The target is Head closure Hc1: MAKYDYAGAEKRARKQIDRYGTKYEGVRPAYVYRDESGKEVKVPQGTVSAVGLPVDFGFAEYQNLGVSVGDVKFICYSDDVLKVGDRFTLLGKTFRIKDPRPVAPGGSTIVYRCHMTGV

The starting binder is a nanobody (VHH), numbered sequentially along its chain: QVQLVETGGGSVQAGDSLTLSCAASERISGLIVIGWYRQVPGKEREPVAALGAILGTTNYADSVEGRFTISRDNAKNTMYLRMSSLKPEDTAVYYCAALAADSSRKLTFYWGQGTQVTVSS

A model of the two together, with the target as the first chain:
């Protein structure tokens, strides 16, 4: 019976991604919201980073998940918490995270399988 | 019109290996994914293995990971599924399948006729 070594699993996953992937610097777009008192709050543009690689989606994802032609899967890890709307330049094009799809077996995210769509 | 033709099916013993071939009658314009499904009578077809056309990504069902290998011979316009360590549970009709997009980005599935694989214990 294998032991639950989440820290070791994370290190192994990062090593595999490091083998085939690259570091990407991404952008978290600025946005505006209204707080509970109705006051406008402006959040400036931020930065995020990830180490990973774009890969093809498979049959099931095209059949079941609203994957459009041109979308890519971005397999990555990050010390940031990746969110919908975060943007990365992949394959020479700008994509945004439509769904980060984290892999978190024990509650802590080890890797992401992001659904990326074009901007 | 593109046609996919499977060959290589047959009856084997548990633990044996078998290789399936899928030949396309012509190159598939707009190909996105090509690979294999299987179907046991009375059940829905399930994906087995897939090869992405753009980046070469392979995907396998959990039940075959580590035992099956998908590959492609571009010169022969043919795709292969090498099945090792076969189990009786792998008994099914295996279908070659392809997903392509036309010039308007509409997705189309292409299906082969199927080839039977039977694995005896």
């Amino acid at each position: 019976m294998a032991k639950y070594d989440y820290a070791g699993a994370e290190k192994r996953a990062r090593k595999q991604i490091d083998r085939y992937g690259t570091k990407y610097e991404g952008v978290r777009p600025a946005y505006v919201y209204r707080d509970e008192s109705g006051k406008e709050v402006k959040v400036p543009q931020g930065t995020v980073s990830a180490v990973g690689l774009p890969v093809d989606f498979g049959f099931a994802e095209y059949q079941n998940l609203g994957v459009s032609v041109g979308d890519v899967k971005f397999i990555c890890y990050s010390d940031d918490v990746l969110k919908v709307g975060d943007r990365f330049t992949l394959l020479g094009k700008t994509f945004r995270i439509k769904d980060p799809r984290p892999v978190a077996p024990g509650g802590s995210t080890i890797v992401y399988r992001c659904h990326m769509t074009g901007v | 019109q593109v046609q996919l033709v499977e060959t290589g099916g047959g009856s084997v013993q548990a633990g044996d290996s078998l290789t399936l071939s899928c030949a396309a009658s012509e190159r598939i314009s707009g190909l996105i994914v090509i690979g294999w499904y299987r179907q046991v009578p009375g059940k829905e077809r399930e994906p087995v293995a897939a090869l992405g056309a753009i980046l070469g990504t392979t995907n396998y069902a959990d039940s075959v990971e580590g035992r099956f290998t998908i590959s492609r011979d571009n010169a022969k316009n043919t795709m292969y599924l090498r099945m090792s360590s076969l189990k009786p549970e792998d008994t099914a009709v295996y279908y070659c399948a392809a997903l392509a997009a036309d010039s308007s980005r509409k997705l189309t599935f292409y299906w082969g006729q199927g080839t039977q694989v039977t694995v005896s214990s």

All structures and binding outcomes described here are computational predictions, and none has been measured.

## Mutant T57V

Thr57, in CDR2 of the binder, rests against Val55 and Asp56 of the target and forms hydrogen bonds with Asp56 through both backbone and side chain. Replacing it with valine has a strongly negative predicted effect, and the starting design remains the baseline. The mutant cannot be placed on the target with confidence. Because valine is nearly the shape of threonine but has a methyl in place of the hydroxyl, the loss of side-chain hydrogen bonding is the likely cause.

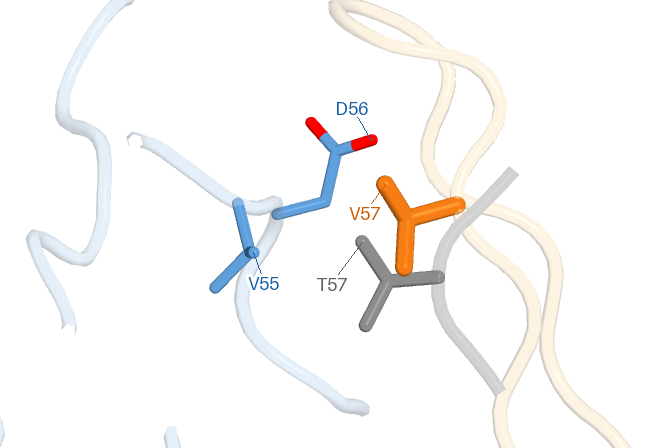
Close-up of T57V, with the old side chain in gray, the new one in orange, and target residues Val55 and Asp56 in blue. Here and below, any dashes link polar atoms that lie close in one sampled model; the discussion ignores those that don't recur across predictions.

## Mutant G35K/I54A

Both binder residues changed here make only marginal contact, Gly35 in CDR1 with target Phe59 and Ile54 in CDR2 with target Asp56. The double mutant is a far poorer predicted binder than the baseline, and no reliable complex emerges. Lysine may not fit where glycine had no side chain, although its effect cannot be separated from that of shortening Ile54.

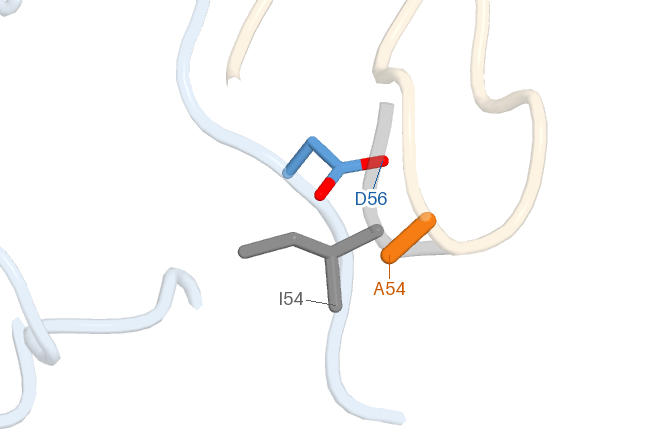
I54A beside target Asp56, with the mutant laid onto the baseline pose.

## Mutant T57L

Leucine replaces binder Thr57, which lies against target Val55 and hydrogen-bonds to Asp56. Predicted affinity falls, and the binding geometry becomes uncertain. A larger hydrocarbon side chain offers nothing to a carboxylate, so it probably cannot make up for the missing hydroxyl.

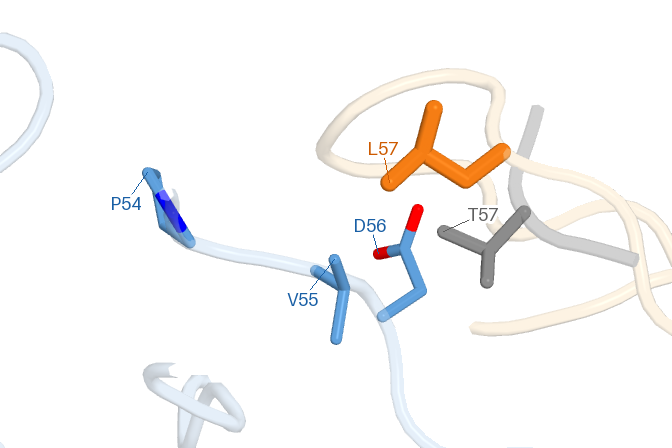
T57L with target residues Pro54, Val55 and Asp56.

## Mutant V33A/K106R

Val33 in the binder's CDR1 contacts the target's aromatic residues Phe59 and Tyr62, whereas Lys106 in CDR3 has no consistent partner. Together, the mutations are computed to be highly unfavorable. The modelled complex is too uncertain to yield contacts. Removing nonpolar surface beside the aromatic rings seems a more plausible cause than exchanging one positive residue for another, but neither mutation is tested alone.

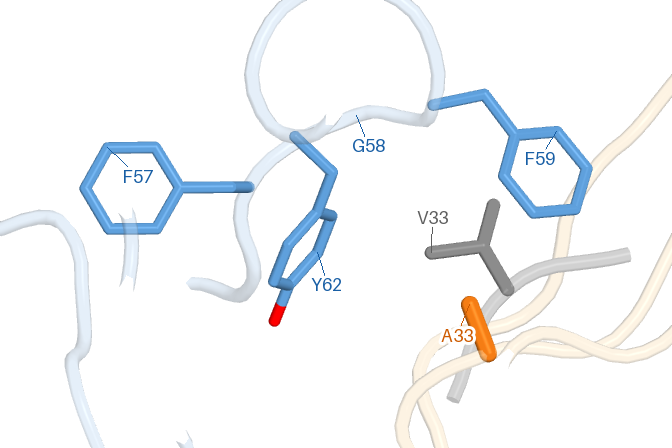
V33A with target residues Phe57, Gly58, Phe59 and Tyr62.

## Mutant G56L/T57A

Binder Gly56 and Thr57 each make a backbone hydrogen bond to target Asp56, and the threonine also engages it with its side chain. Changing them to leucine and alanine is expected to reduce affinity greatly. No dependable pose is found. Alanine lacks the hydroxyl, and leucine may crowd the loop or restrict its backbone, so either mutation could disturb the hold on the aspartate.

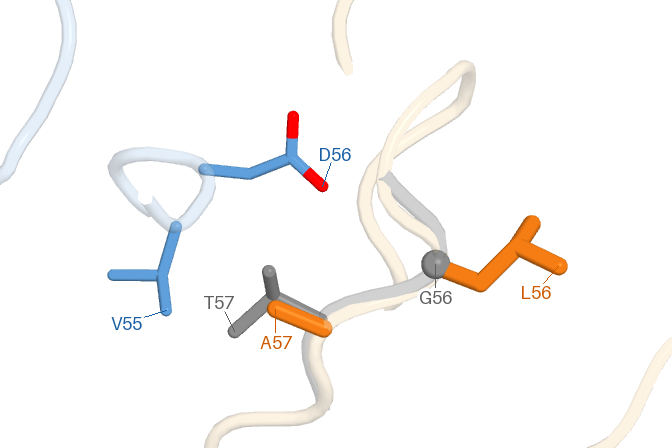
G56L/T57A laid onto the baseline pose, beside target Val55 and Asp56.

## Mutant T57N

This mutation exchanges the hydroxyl of binder Thr57, a hydrogen-bonding partner of target Asp56, for an amide. The predicted effect is negative, and the nanobody's position on the target is poorly defined. Polarity alone therefore appears insufficient. Asparagine can donate hydrogen bonds, but its donor sits farther from the backbone and may not meet the aspartate at a suitable distance or angle.

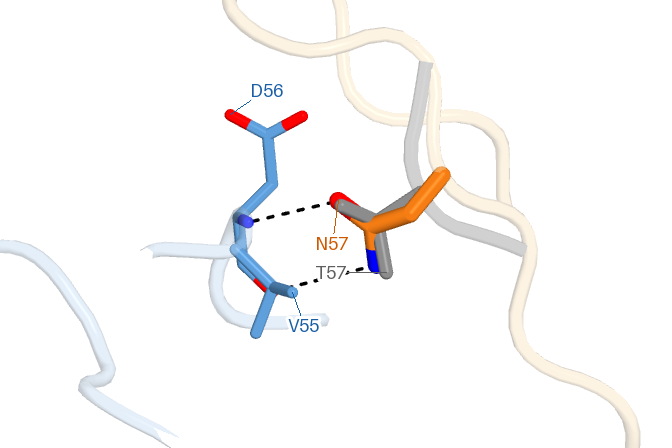
T57N next to target Val55 and Asp56.

## Mutant V33L

Binder Val33, which sits against target Phe59 and Tyr62, is lengthened to leucine. Predicted affinity rises, and this mutant becomes the baseline.

Leu33 keeps both aromatic partners and also reaches target Gly58, while binder Ala97 loses most of its contact with Phe59. Leucine branches one carbon farther from the backbone than valine. That reach probably lets it fill space over the target glycine, where the absence of a side chain allows a close approach to the main chain.

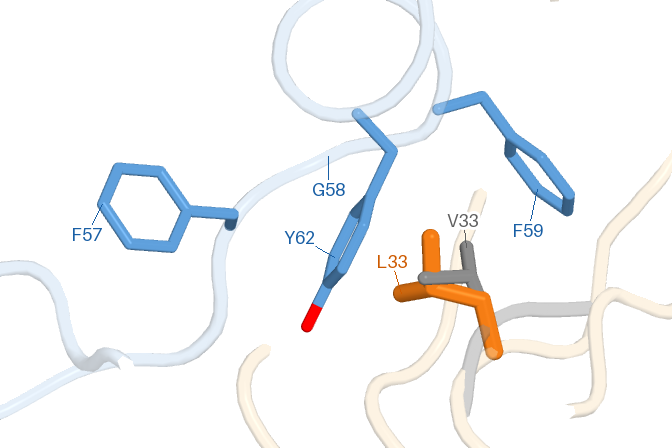
V33L among target residues Phe57, Gly58, Phe59 and Tyr62.

## Mutant G52T/L55V

In the binder's CDR2, Gly52 just grazes target Asp56. Binder Leu55 is much more involved, nestling against target Pro54, Val55, Asp56 and Leu91 and making a backbone hydrogen bond to the aspartate. Relative to the V33L baseline, this pair is computed to be strongly unfavorable, and it gives no trustworthy complex. Valine may be too short for the nonpolar patch, or threonine may crowd the loop near the aspartate.

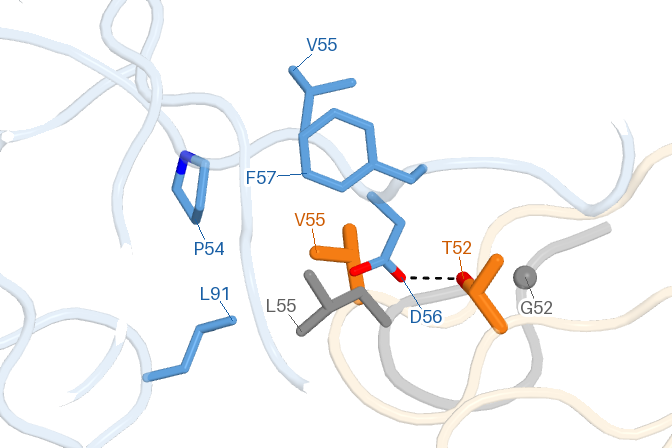
G52T/L55V with target residues Pro54, Val55, Asp56, Phe57 and Leu91.

## Mutant G35V/F109L

Binder Gly35 lies at the edge of target Phe59, and Phe109 in CDR3 contacts both that ring and target Gln63. With valine and leucine in their places, predicted affinity falls steeply. The binding mode is unresolved. The pair adds bulk at one point beside Phe59 and removes an aromatic partner at another, and either change could spoil the fit around the ring.

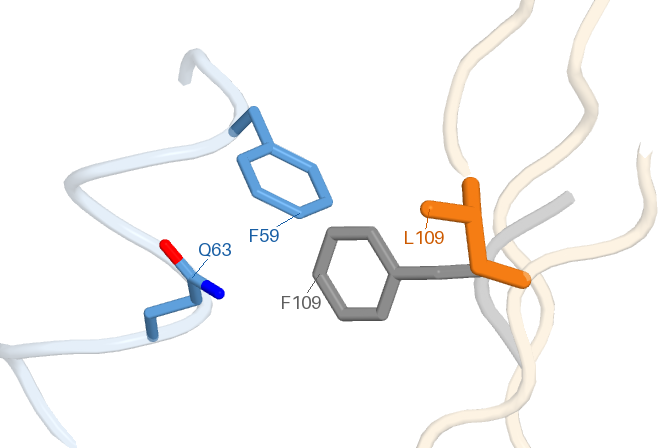
F109L with target Phe59 and Gln63.

## Mutant A50W

Ala50, at the start of the binder's CDR2, touches target Phe59 and is changed here to tryptophan. The result is a poorer predicted binder than the baseline. Trp50 still contacts Phe59, so the contacts alone do not explain the decline. The large indole gains no additional partner and may be awkward to accommodate in a space suited to a methyl group.

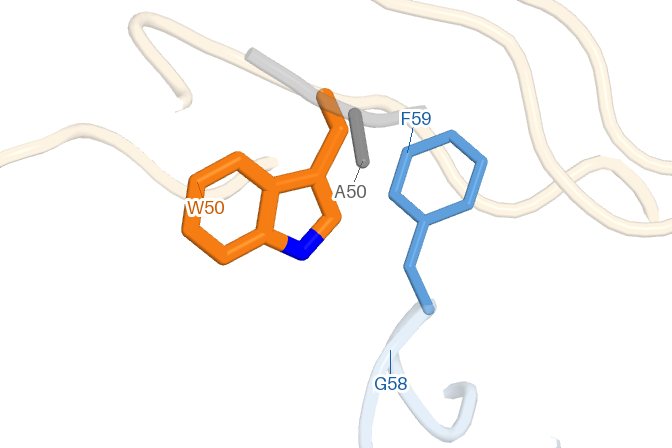
A50W beside target Gly58 and Phe59.

## Mutant A97P

In the baseline, Ala97 at the base of the binder's CDR3 only brushes target Phe59. Proline leaves predicted affinity essentially unchanged and is not carried forward. Pro97 does make fuller contact with the ring, but that contact may be worth little, or it may be offset by the constraint proline places on the backbone.

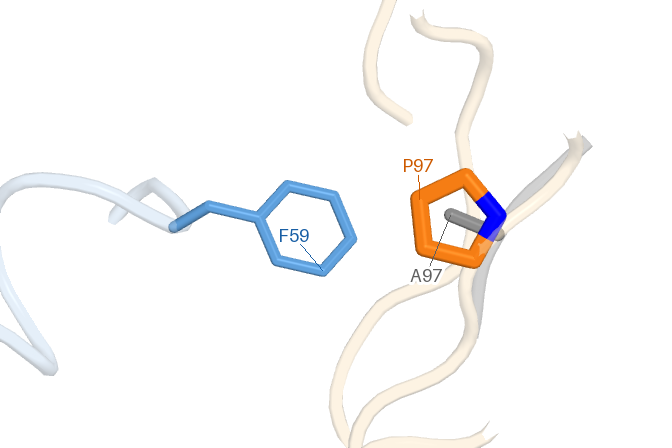
A97P next to target Phe59.

## Mutant T57L with Leu33

Leucine is again substituted for binder Thr57, now in the baseline carrying V33L, where the threonine retains its contact with target Val55 and its hydrogen bonds to Asp56. The predicted effect is strongly negative, and again no pose can be assigned with confidence. The added packing in CDR1 apparently does not relieve the need for a hydroxyl in CDR2.

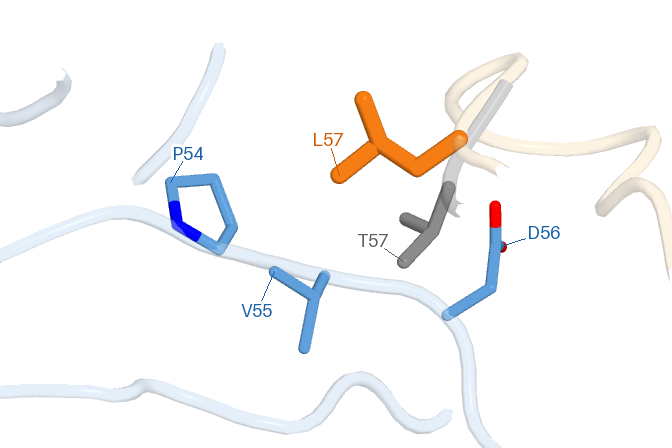
T57L alongside target Pro54, Val55 and Asp56.

## Mutant I54L/T57S

Binder Ile54, in slight contact with target Asp56, becomes leucine, while Thr57, which engages target Val55 and Asp56, becomes serine. The combination is expected to enhance affinity, and both mutations join V33L in the baseline.

Ser57 preserves the packing and hydrogen bonds of threonine, which suggests that the hydroxyl matters and the methyl is dispensable. Leu54 gains a backbone hydrogen bond to Asp56, while binder Leu99 loses contact with target Phe59. Both mutations remove branching next to the backbone and may let the loop settle more closely around the aspartate, but neither can be credited individually.

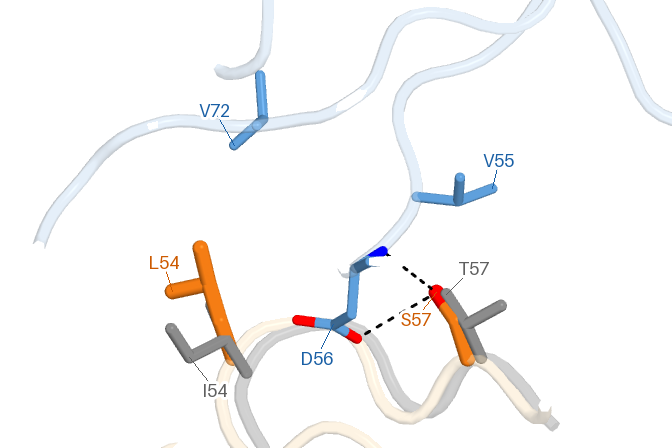
I54L/T57S with target residues Val55, Asp56 and Val72.

## Mutant G56S

Binder Gly56, whose backbone hydrogen-bonds to target Asp56, is given a serine side chain. The mutation is computed to be about neutral, so the baseline keeps glycine. Ser56 makes the same backbone bond and adds no other contact. The position thus seems to tolerate a small side chain without profiting from it.

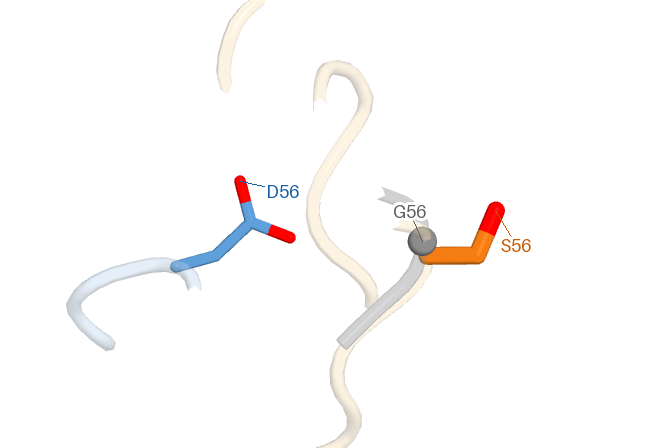
G56S beside target Asp56.

## Mutant I32A/F109I

Ile32 in the binder's CDR1 leans on target Tyr62, and Phe109 in CDR3 on target Phe59 and Gln63. Reducing them to alanine and isoleucine produces a much poorer predicted binder, with no well-defined complex. Loss of nonpolar cover over the target's helix is a likely reason. As with F109L, however, the accompanying mutation prevents the loss from being assigned to the binder's phenylalanine alone.

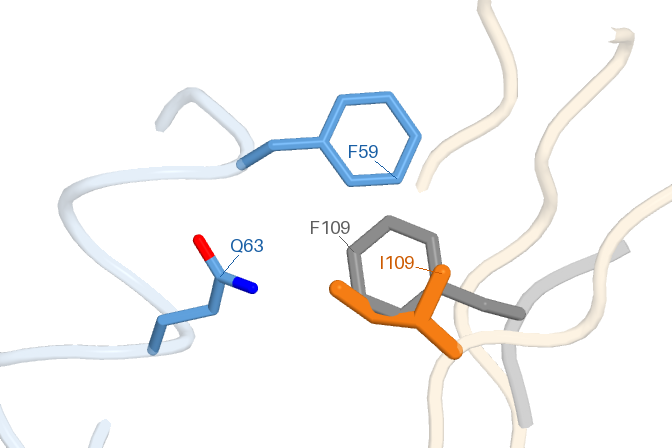
F109I with target Phe59 and Gln63.

## Mutant L33I/A50M

Binder Leu33 now contacts target Phe57, Gly58, Phe59 and Tyr62, and binder Ala50 contacts Phe59. Substituting isoleucine and methionine is computed to be unfavorable.

Ile33 no longer reaches Phe57, although Met50 adds contact with Gly58 and binder Leu99 returns to Phe59. These gains evidently do not compensate. Isoleucine, branched near the backbone like valine, may fit less well than leucine, or methionine may be too large, as tryptophan appears to be at the same position.

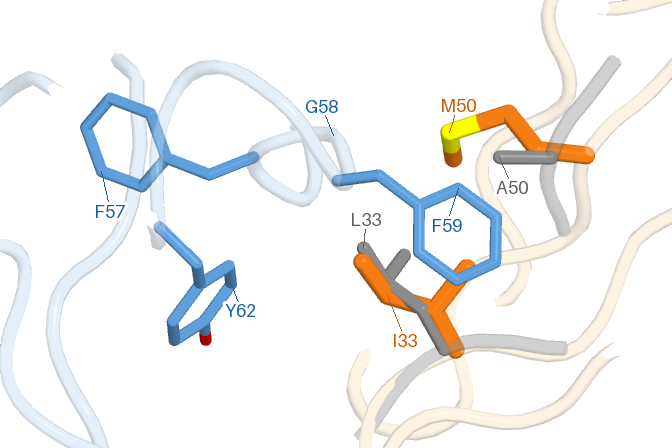
L33I/A50M among target residues Phe57, Gly58, Phe59 and Tyr62.

## Mutant L33Y/G52N

Tyrosine replaces binder Leu33, which spans target Phe57, Gly58, Phe59 and Tyr62, and asparagine replaces binder Gly52 at the margin of target Asp56. Predicted affinity falls sharply, and the mutant has no convincing placement on the target. The rigid ring may exceed the space that leucine fills. Alternatively, position 52 may have little room for a side chain, which would also fit the result for G52T/L55V.

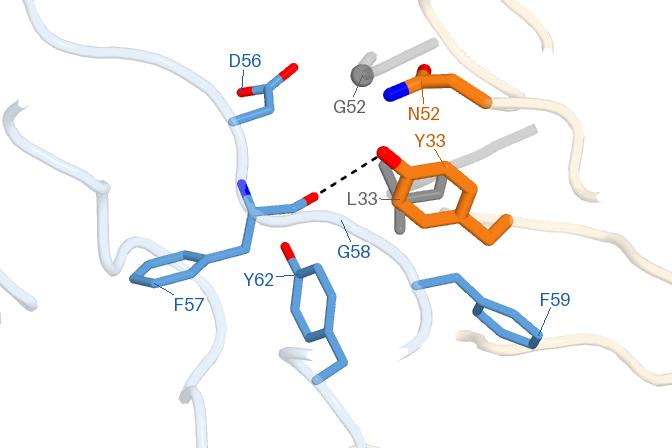
L33Y/G52N with target residues Asp56, Phe57, Gly58, Phe59 and Tyr62.

## Mutant G35R

Binder Gly35, only lightly in contact with target Phe59, is changed to arginine. This is expected to reduce affinity severely, and no credible pose is obtained. Here the effect belongs to position 35 alone. Since the double mutants carrying lysine or uncharged valine fare similarly, the simplest inference is steric: glycine leaves room that the target's ring needs.

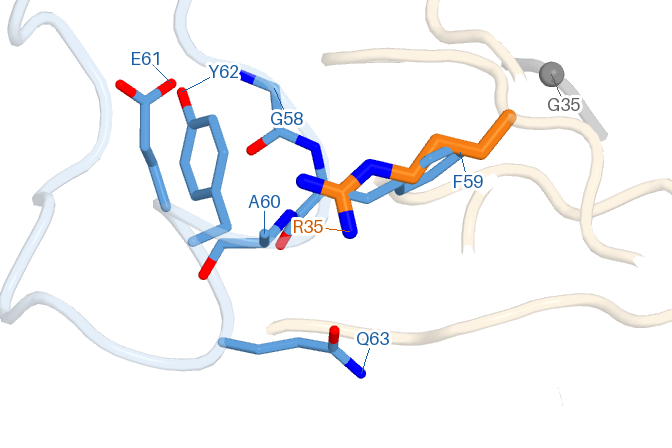
G35R laid onto the baseline pose, with target residues Gly58 through Gln63.

## Mutant L54R

Arginine replaces binder Leu54, whose contact with the target is a backbone hydrogen bond to Asp56. The predicted effect is positive, and the mutation is carried into the baseline.

Arg54 gives up that bond and instead hydrogen-bonds to the backbone of target Gly70. Its long side chain probably helps by tying CDR2 to another target loop, since a guanidinium group is a good donor for a backbone carbonyl. It also comes close to the positive charge of target Lys93, but any repulsion appears to be outweighed.

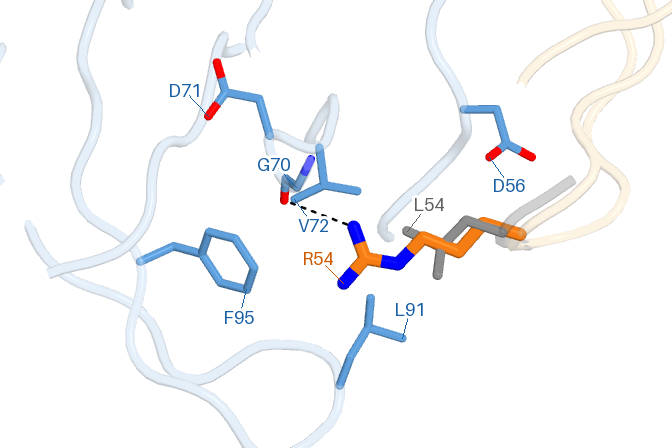
L54R with target residues Asp56, Gly70, Asp71, Val72, Leu91 and Phe95.

## The resulting design

The best design overall carries V33L/I54R/T57S relative to the start: QVQLVETGGGSVQAGDSLTLSCAASERISGLILIGWYRQVPGKEREPVAALGARLGSTNYADSVEGRFTISRDNAKNTMYLRMSSLKPEDTAVYYCAALAADSSRKLTFYWGQGTQVTVSS

It is a far better predicted binder than the starting nanobody, although its interface is modelled with only moderate confidence. In this model binder Asn59 also touches target Gly58, and Ala101 and Arg105 of CDR3 contact target Val69, with the arginine hydrogen-bonding to its backbone. No mutant tests these positions.

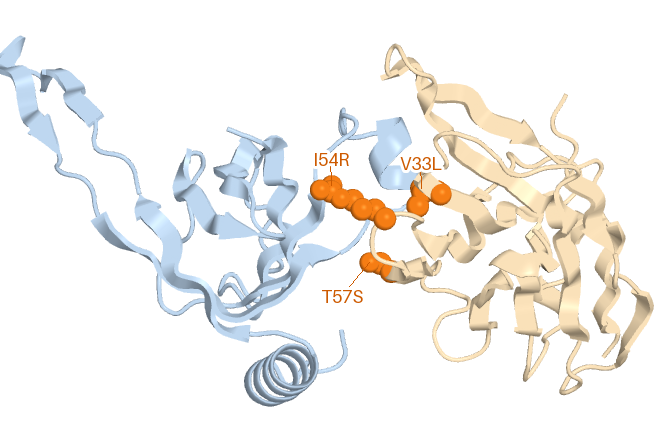
The whole final complex, with the target in pale blue, the binder in pale orange, and the side chains that differ from the start as orange spheres.

## What the predictions favor

The predictions favor a closely fitted, largely nonpolar surface around target Phe59 and Tyr62. Leucine is the best residue tried at binder position 33, accompanied by a small alanine at 50 and glycine at 35. Binder Ile32, Tyr37, Leu99 and Phe109 complete this surface, with Tyr37 also hydrogen-bonding to target Gln63. Keeping them is prudent, though the evidence comes from double mutants for Ile32 and Phe109 and only from modelled contacts for Tyr37 and Leu99.

Around target Asp56, the favored binder presents the CDR2 backbone together with a short hydroxyl side chain, serine or threonine, at position 57. Binder Leu55 covers the neighboring nonpolar patch, position 56 accepts glycine or serine, and arginine at 54 extends the interface to target Gly70.

The predictions disfavor aliphatic or amide side chains at binder position 57 and added bulk at 35 or 50. Less certainly, because the mutations come in pairs, they also argue against replacing Gly52, placing an aromatic ring at 33, or shrinking the nonpolar side chains at 32, 33, 55 and 109.